The binder, an antibody Fv, covers a patch of cysteine-rich loops and a neighbouring helix on an animal RING-type E3 ubiquitin transferase. All structures are predicted, and every effect on binding is a computational judgement of the modelled interface, not a measurement.

Target: MGSLSLGPKFLNKVEEVFLCICCQEVVFQPITTECQHNVCRECLQRSFRAEVYTCPACRHDLGKNYSMSVNKPLQDILTQLFPGYSNGR

Starting binder: VH: EVQLQESGPGLVKPGGSLSLSCAASGFTFSNYGMSWVRQTPERGLEWVAYINADGSYTYAPSTVKGRFTVSRDNAKNTLYLQMNSLTSEDTAVYYCAASPAKDATRIEYWGQGTLVTVSS VL: DIQMTQSPASLSASVGDRVTITCRASENVYKLFAWYQQKPGKSPKLLVYNARKLHEGVPSRFSGSGSGTDFSLTISSLQPEDFATYYCQHSFPGPITFGSGTKLEIK

The two are predicted to dock like this:
Amino acid sequence: MGSLSLGPKFLNKVEEVFLCICCQEVVFQPITTECQHNVCRECLQRSFRAEVYTCPACRHDLGKNYSMSVNKPLQDILTQLFPGYSNGR
Amino acid sequence: EVQLQESGPGLVKPGGSLSLSCAASGFTFSNYGMSWVRQTPERGLEWVAYINADGSYTYAPSTVKGRFTVSRDNAKNTLYLQMNSLTSEDTAVYYCAASPAKDATRIEYWGQGTLVTVSS
Amino acid sequence: DIQMTQSPASLSASVGDRVTITCRASENVYKLFAWYQQKPGKSPKLLVYNARKLHEGVPSRFSGSGSGTDFSLTISSLQPEDFATYYCQHSFPGPITFGSGTKLEIK
């Protein structure tokens, strides 16, 4: 595994693509919804605890029993690109 | 130019019903979630109905649940609100409102509003 | 249910002043927060969304800040056309709710 050697401008664009719609931080433990939005698992869990079972971004119905499976390949890539970005999360 | 045009004003007696419509133009209607928001000087802005872009999810708060039904016709670019069992507390200006389907956290477009008066 | 406390209810200021309006949510709403301007006789108009993002066409003298529970809207140099009522709004986790409004009068 090699470190990615990318300029700051490119990394800023990558960071923008992977913001959580709820907290507006780079997504941590990403849930990639079936409507193709990335949301932090904690943000989506909080919505479900409030009995709102829709995608926070587009309000597509996910259903009460929607699987909260973390997109591990995405989490791994983000951790590699932004070491330590999730500190305190 | 984006336009949201609510149906004209309505006067209804308590217990009556009224249907509102909102004609949309200048944007791709099926890419937007739609809301009805009402306003009075006393209560301010109140979100009273929502329907997502494909119509698979609707919402109404408890103050109007069971009495108000929101629907949409994406082929006709039209949003609807059926209001039943109206009381004087439903008197307000009603706005048609649009949020991007990919970011429903904000209301991007508003109609001019239509006055609904519920009075004996 | 999340309650919004908007302050002040009204204020007067002079052209050129820096004005800040605040809104507090009773629970964490992250950055799912917006500000609207409404002039008399007109419908609301979006100013700021996602707490800090300026909507297309809004003058740069407007800015939003905050996250979690405490949010503010700042007008850095007040102009005569900024006379209006301002409303905050949250949309997380569920239904949209609005603040009670702040009426801004220009002296």

Numbering is sequential along each chain. Binder residues are marked heavy or light; all others are the target's. Each variant is compared with the template, the best design so far.

## Variant 1

Heavy Asp103 grazes Ile21 and Ala57, and light Lys53 grazes Gln24. With heavy D103K and light K53R, does the binder become less sticky?

Result: Yes, less sticky in the prediction, with no reliable pose. Reversing the charge at heavy 103 is the more drastic change, but either could be responsible.

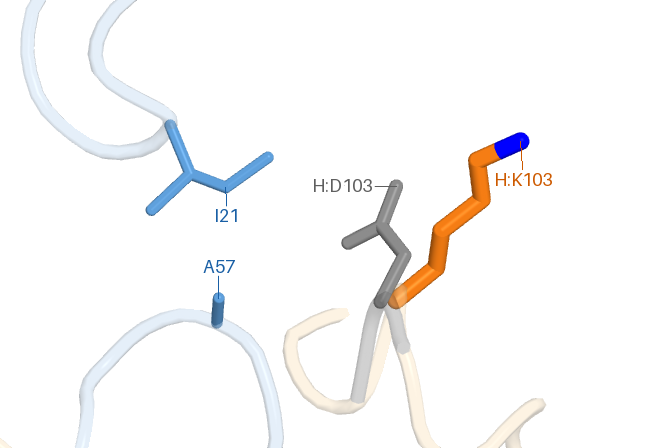
Heavy D103K near Ile21 and Ala57, with the old side chain gray, the new orange and target residues blue. Each close-up shows one of several predicted models, with close polar atoms joined by dashes; the text counts only contacts that most of the models share.

## Variant 2

Light Tyr30 rests on Cys22, Cys23 and Cys43, while light Gly94 skims Val52 and Arg59. Say we introduce light Y30F and G94H: gain, loss or no real change?

Result: A predicted gain, and this becomes the template. Light Phe30 keeps the cysteines and adds Arg46, light His94 meets Val52, and the CDR-L3 backbone hydrogen-bonds to Arg59. Shedding a hydroxyl may suit the cysteine surface, while histidine may fill space glycine left empty.

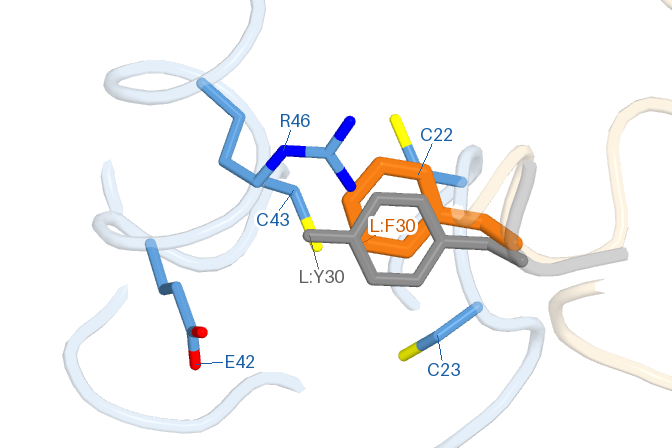
Light Y30F among Cys22, Cys23, Cys43 and Arg46.

## Variant 3

Light Leu32 lies against Ile21 and Cys22, and light Lys53 now hydrogen-bonds to Gln24. Which way does binding move with light L32V and K53Y?

Result: Neither way in the model, so the template stays. The shorter valine loses Ile21 and the tyrosine only brushes Gln24. New contacts elsewhere, including a heavy Asp103 backbone bond to Ala57, may compensate.

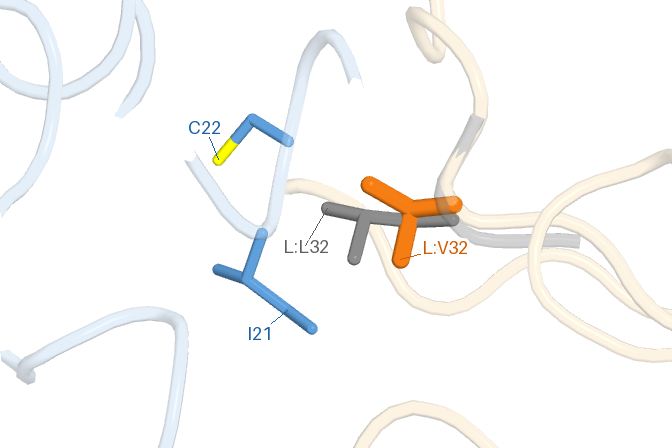
Light L32V beside Ile21 and Cys22.

## Variant 4

Heavy Ala104 touches Cys58 and shares a backbone hydrogen bond with Ala57. Light Phe92 leans on the helix at Arg46 and Ser47. Does the variant with heavy A104Y and light F92I bind less well?

Result: Yes, far less well by prediction, with no dependable pose. Tyrosine may crowd the close backbone pairing, and branched isoleucine may be a poor substitute for a flat ring.

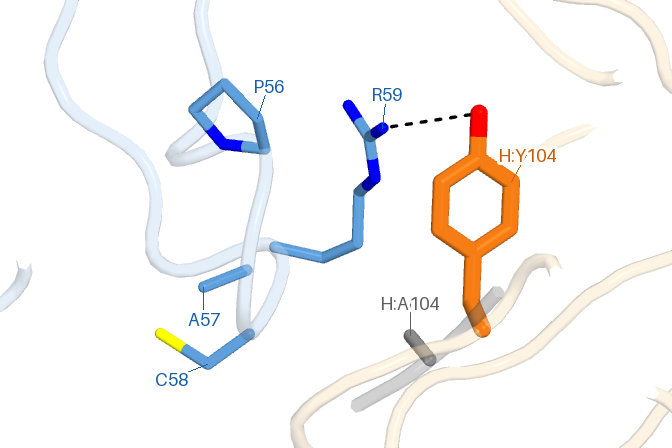
Heavy A104Y near Ala57, Cys58 and Arg59.

## Variant 5

Heavy Tyr57 covers Thr54 and Arg59, while heavy Lys102 skims His37 and Ala57. Do heavy Y57Q and K102S improve recognition?

Result: No, predicted recognition worsens sharply, and the pose is uncertain. Losing an aromatic ring against arginine could matter, though the two changes cannot be separated.

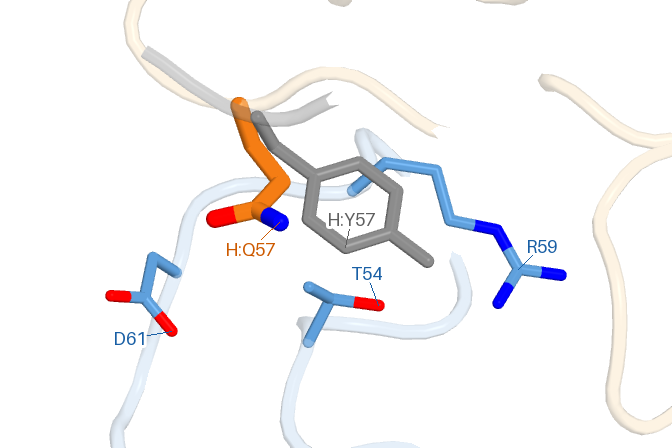
Heavy Y57Q near Thr54, Arg59 and Asp61.

## Variant 6

Light Leu32 contacts Ile21 and Cys22, and light Phe92 contacts Arg46 and Ser47. Do light L32I and F92L compromise recognition?

Result: Yes, severely in the model, which finds no convincing pose. Light 32 has already accepted valine, so suspicion falls on the lost ring: greasiness alone may not suffice at light 92.

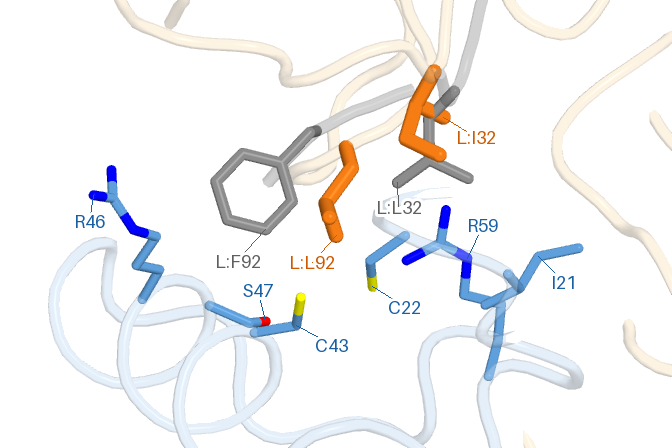
Light F92L and L32I with Ile21, Cys22, Arg46 and Ser47.

## Variant 7

Heavy Tyr50 sits against Arg59, and heavy Ala101 grazes Ala57 and Cys58. With heavy Y50H and A101G, does the binder become less sticky?

Result: No, it is predicted to be about equally sticky, and the template stays. Histidine only brushes Arg59, and glycine Cys58, suggesting that neither original side chain bears much load.

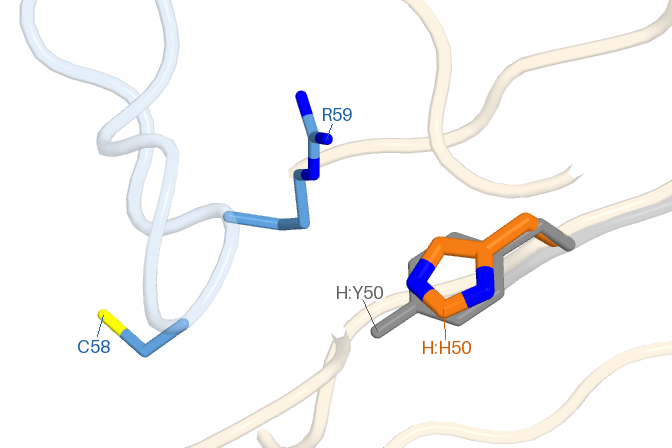
Heavy Y50H beside Cys58 and Arg59.

## Variant 8

Light Phe30 spans Cys22, Cys23, Cys43 and Arg46, and light Asn50 meets Gln24. Say we make light F30I and N50L: gain, loss or no real change?

Result: A predicted loss. Isoleucine misses Cys43, and leucine merely skims Ile21 and Gln24. A ring probably spans the cysteines better, and an amide may suit glutamine better than a hydrocarbon does.

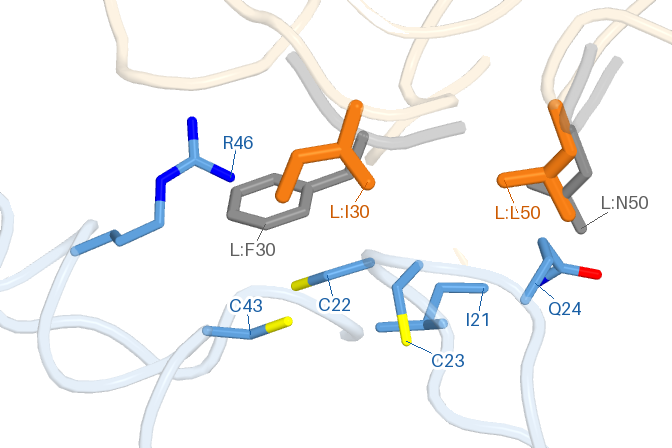
Light F30I and N50L near Cys22, Cys23, Gln24 and Cys43.

## Variant 9

Light Phe30, on the cysteines, and light Phe92, on Ser47, both touch Arg46. In which direction do light F30Y and F92M take binding?

Result: Steeply downward in the prediction, with no trustworthy pose. The starting binder docks with light Tyr30, so flexible methionine replacing the ring at light 92 is the likelier cause.

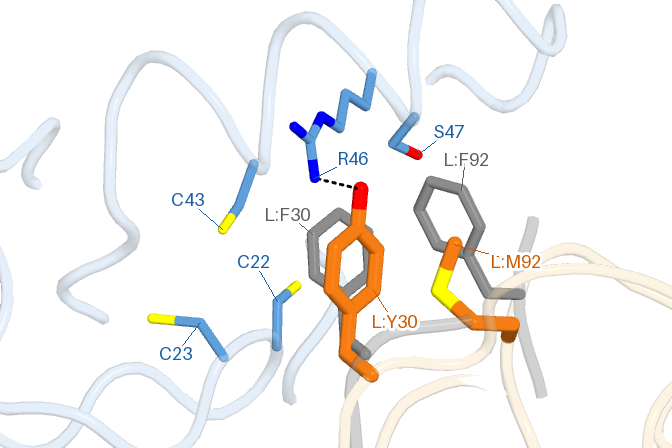
Light F30Y and F92M around Cys22, Cys43, Arg46 and Ser47.

## Variant 10

Heavy Ala101 lightly touches Ala57 and Cys58, and light His94 rests on Val52. Does the variant with heavy A101E and light H94G bind less well?

Result: Yes, less well as modelled. The glutamate finds no stable partner. Glycine bonds to Arg59 through its backbone but gives up Val52, while light Pro93 loses its Arg59 bond and light Phe30 leaves Cys22 and Cys43. Perhaps histidine helps seat both light-chain loops.

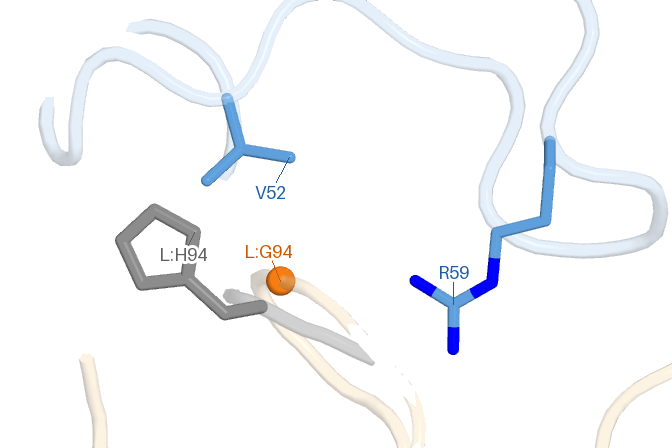
Light H94G near Val52 and Arg59.

## Variant 11

Heavy Asp103 grazes Ala57, and light Asn50 lies against Gln24. Do heavy D103W and light N50H improve recognition?

Result: No, computed recognition is much worse, and no pose is secure. Either ring may be too bulky, and heavy 103 may also miss its negative charge.

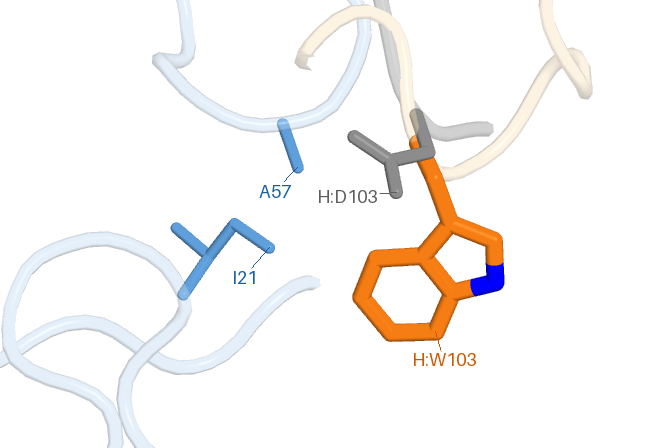
Heavy D103W near Ile21 and Ala57.

## Variant 12

Heavy Ala104 nestles against Ala57 and Cys58, and light Leu32 against Ile21 and Cys22. Do heavy A104S and light L32V compromise recognition?

Result: Yes, badly by prediction, leaving the pose unresolved. Light L32V was tolerated in variant 3, which points to the serine. Even a hydroxyl may be unwelcome at this close backbone pairing.

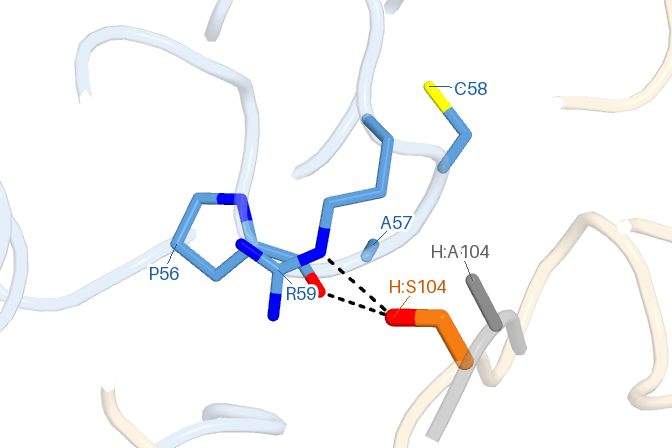
Heavy A104S beside Ala57, Cys58 and Arg59.

## Variant 13

Light Ser91 hydrogen-bonds to Arg59 through its backbone, and light Phe92 covers Arg46 and Ser47. With light S91T and F92S, does the binder become less sticky?

Result: Yes, far less sticky in the model, with no credible pose. Threonine may disturb the loop, but removing the ring at light 92 is the recurring suspect.

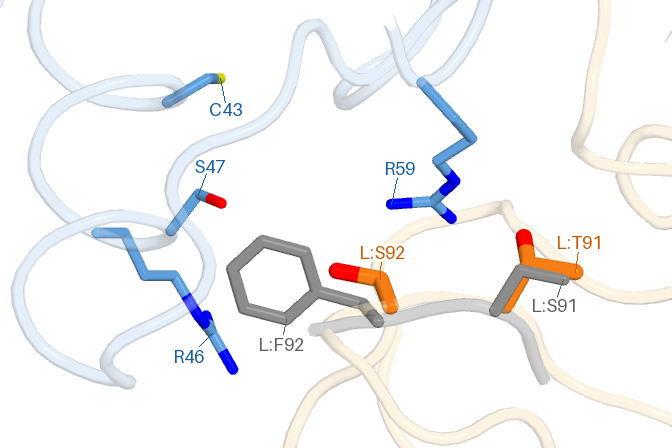
Light F92S and S91T near Arg46, Ser47 and Arg59.

## Variant 14

Light Asn28 touches Arg46 and bonds to it through the backbone. Light Pro93 contacts Ala50 and Val52, with a backbone bond to Arg59. Say we build in light N28D and P93V: gain, loss or no real change?

Result: A predicted gain, giving a new template. Aspartate forms a salt bridge with Arg46, and valine keeps Val52. Light Phe92 reaches Ala50, light His94 meets Arg59 and the heavy Lys102 backbone bonds to His37, while CDR-H2 loses contacts with Thr54 and Arg59. Charge pairing, or a loop freed of proline, may favor this shifted fit.

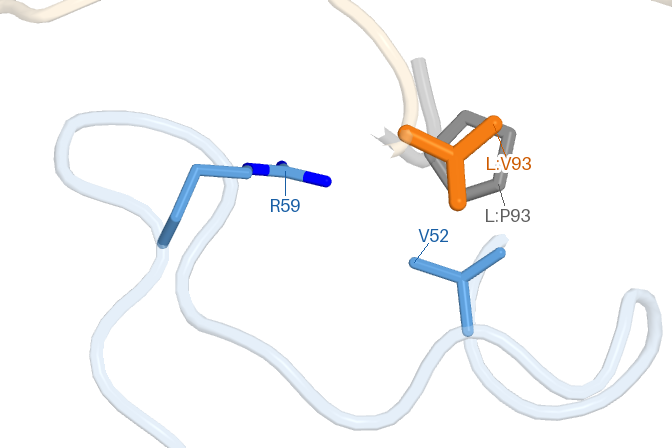
Light P93V near Val52 and Arg59, with the old binder laid onto the new pose.

## Variant 15

Heavy Ala101 skims Cys58, heavy Asp103 skims Ile21 and Ala57, and light Asp28 pairs with Arg46. Which way does binding move with heavy A101E, heavy D103E and light D28W?

Result: Strongly upward in the prediction, and this becomes the template. Tryptophan lies against Arg46, the longer heavy Glu103 settles on Ile21, and light Phe30 gains Ser47. Heavy Glu101 still only skims Cys58. A broad ring on arginine may outweigh the salt bridge, though no single change can claim the credit.

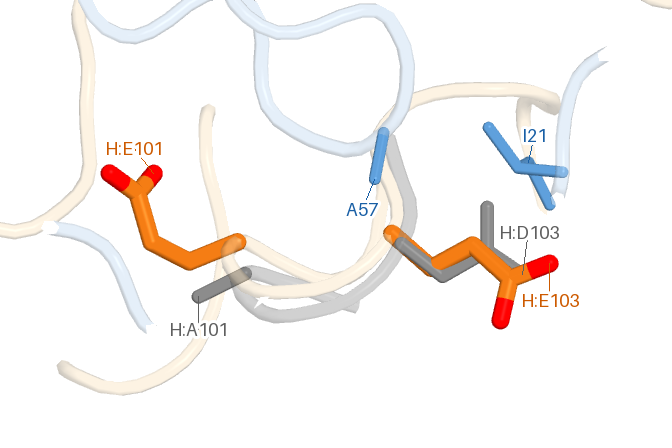
Heavy D103E and A101E near Ile21 and Ala57.

## Variant 16

Light Trp28 rests on Arg46, and light Phe30 on Cys22, Cys43, Arg46 and Ser47. Does the variant with light W28R and F30K bind less well?

Result: Yes, far less well as computed, with no firm pose. Positive charges replace both rings beside Arg46, probably trading packing for repulsion.

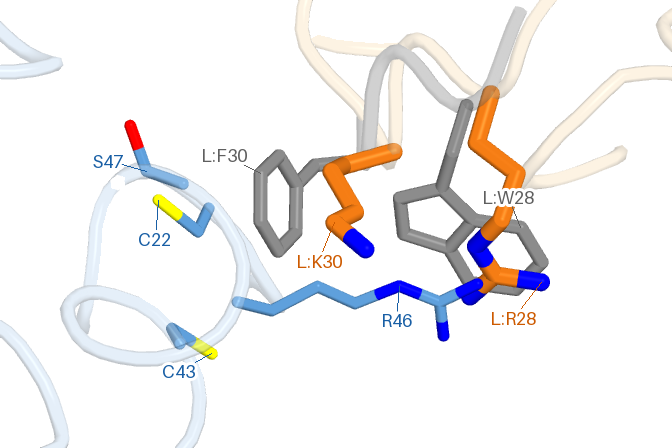
Light F30K and W28R near Cys22, Cys43, Arg46 and Ser47, laid onto the template's pose.

## What the target wants

Variant 15 is the best design, with a confidently modelled interface and far better predicted binding than the start. It carries heavy A101E and D103E, and light N28W, Y30F, P93V and G94H.

Final binder: VH: EVQLQESGPGLVKPGGSLSLSCAASGFTFSNYGMSWVRQTPERGLEWVAYINADGSYTYAPSTVKGRFTVSRDNAKNTLYLQMNSLTSEDTAVYYCAASPEKEATRIEYWGQGTLVTVSS VL: DIQMTQSPASLSASVGDRVTITCRASEWVFKLFAWYQQKPGKSPKLLVYNARKLHEGVPSRFSGSGSGTDFSLTISSLQPEDFATYYCQHSFVHPITFGSGTKLEIK

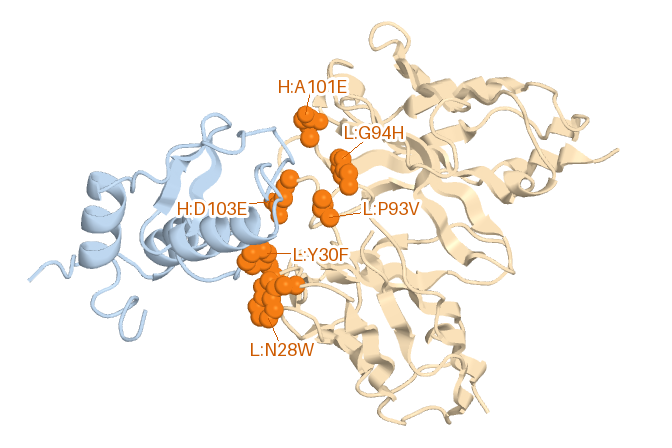
The final complex, target pale blue and binder pale orange, with side chains that differ from the start as orange spheres.

Changes always came in groups, so preferences at single positions are inferences. The predictions favor aromatic rings along the helix and cysteines: light Trp28 on Arg46, light Phe30 across Cys22 and Cys43, and light Phe92 on Ser47, Ala50 and Val52. Next to these, they favor compact, nonpolar light Val93 on Val52 and the ring of light His94 on Arg59.

In CDR-H3 they favor small, nonpolar heavy Ala104, its backbone paired with Ala57, and the long acidic side chain of heavy Glu103 reaching Ile21. Light Asn50 appears best left as an amide beside Gln24. The predictions argue against positive charge beside Arg46, lysine or tryptophan at heavy 103, anything larger than alanine at heavy 104, and giving up the ring at light 30 or 92.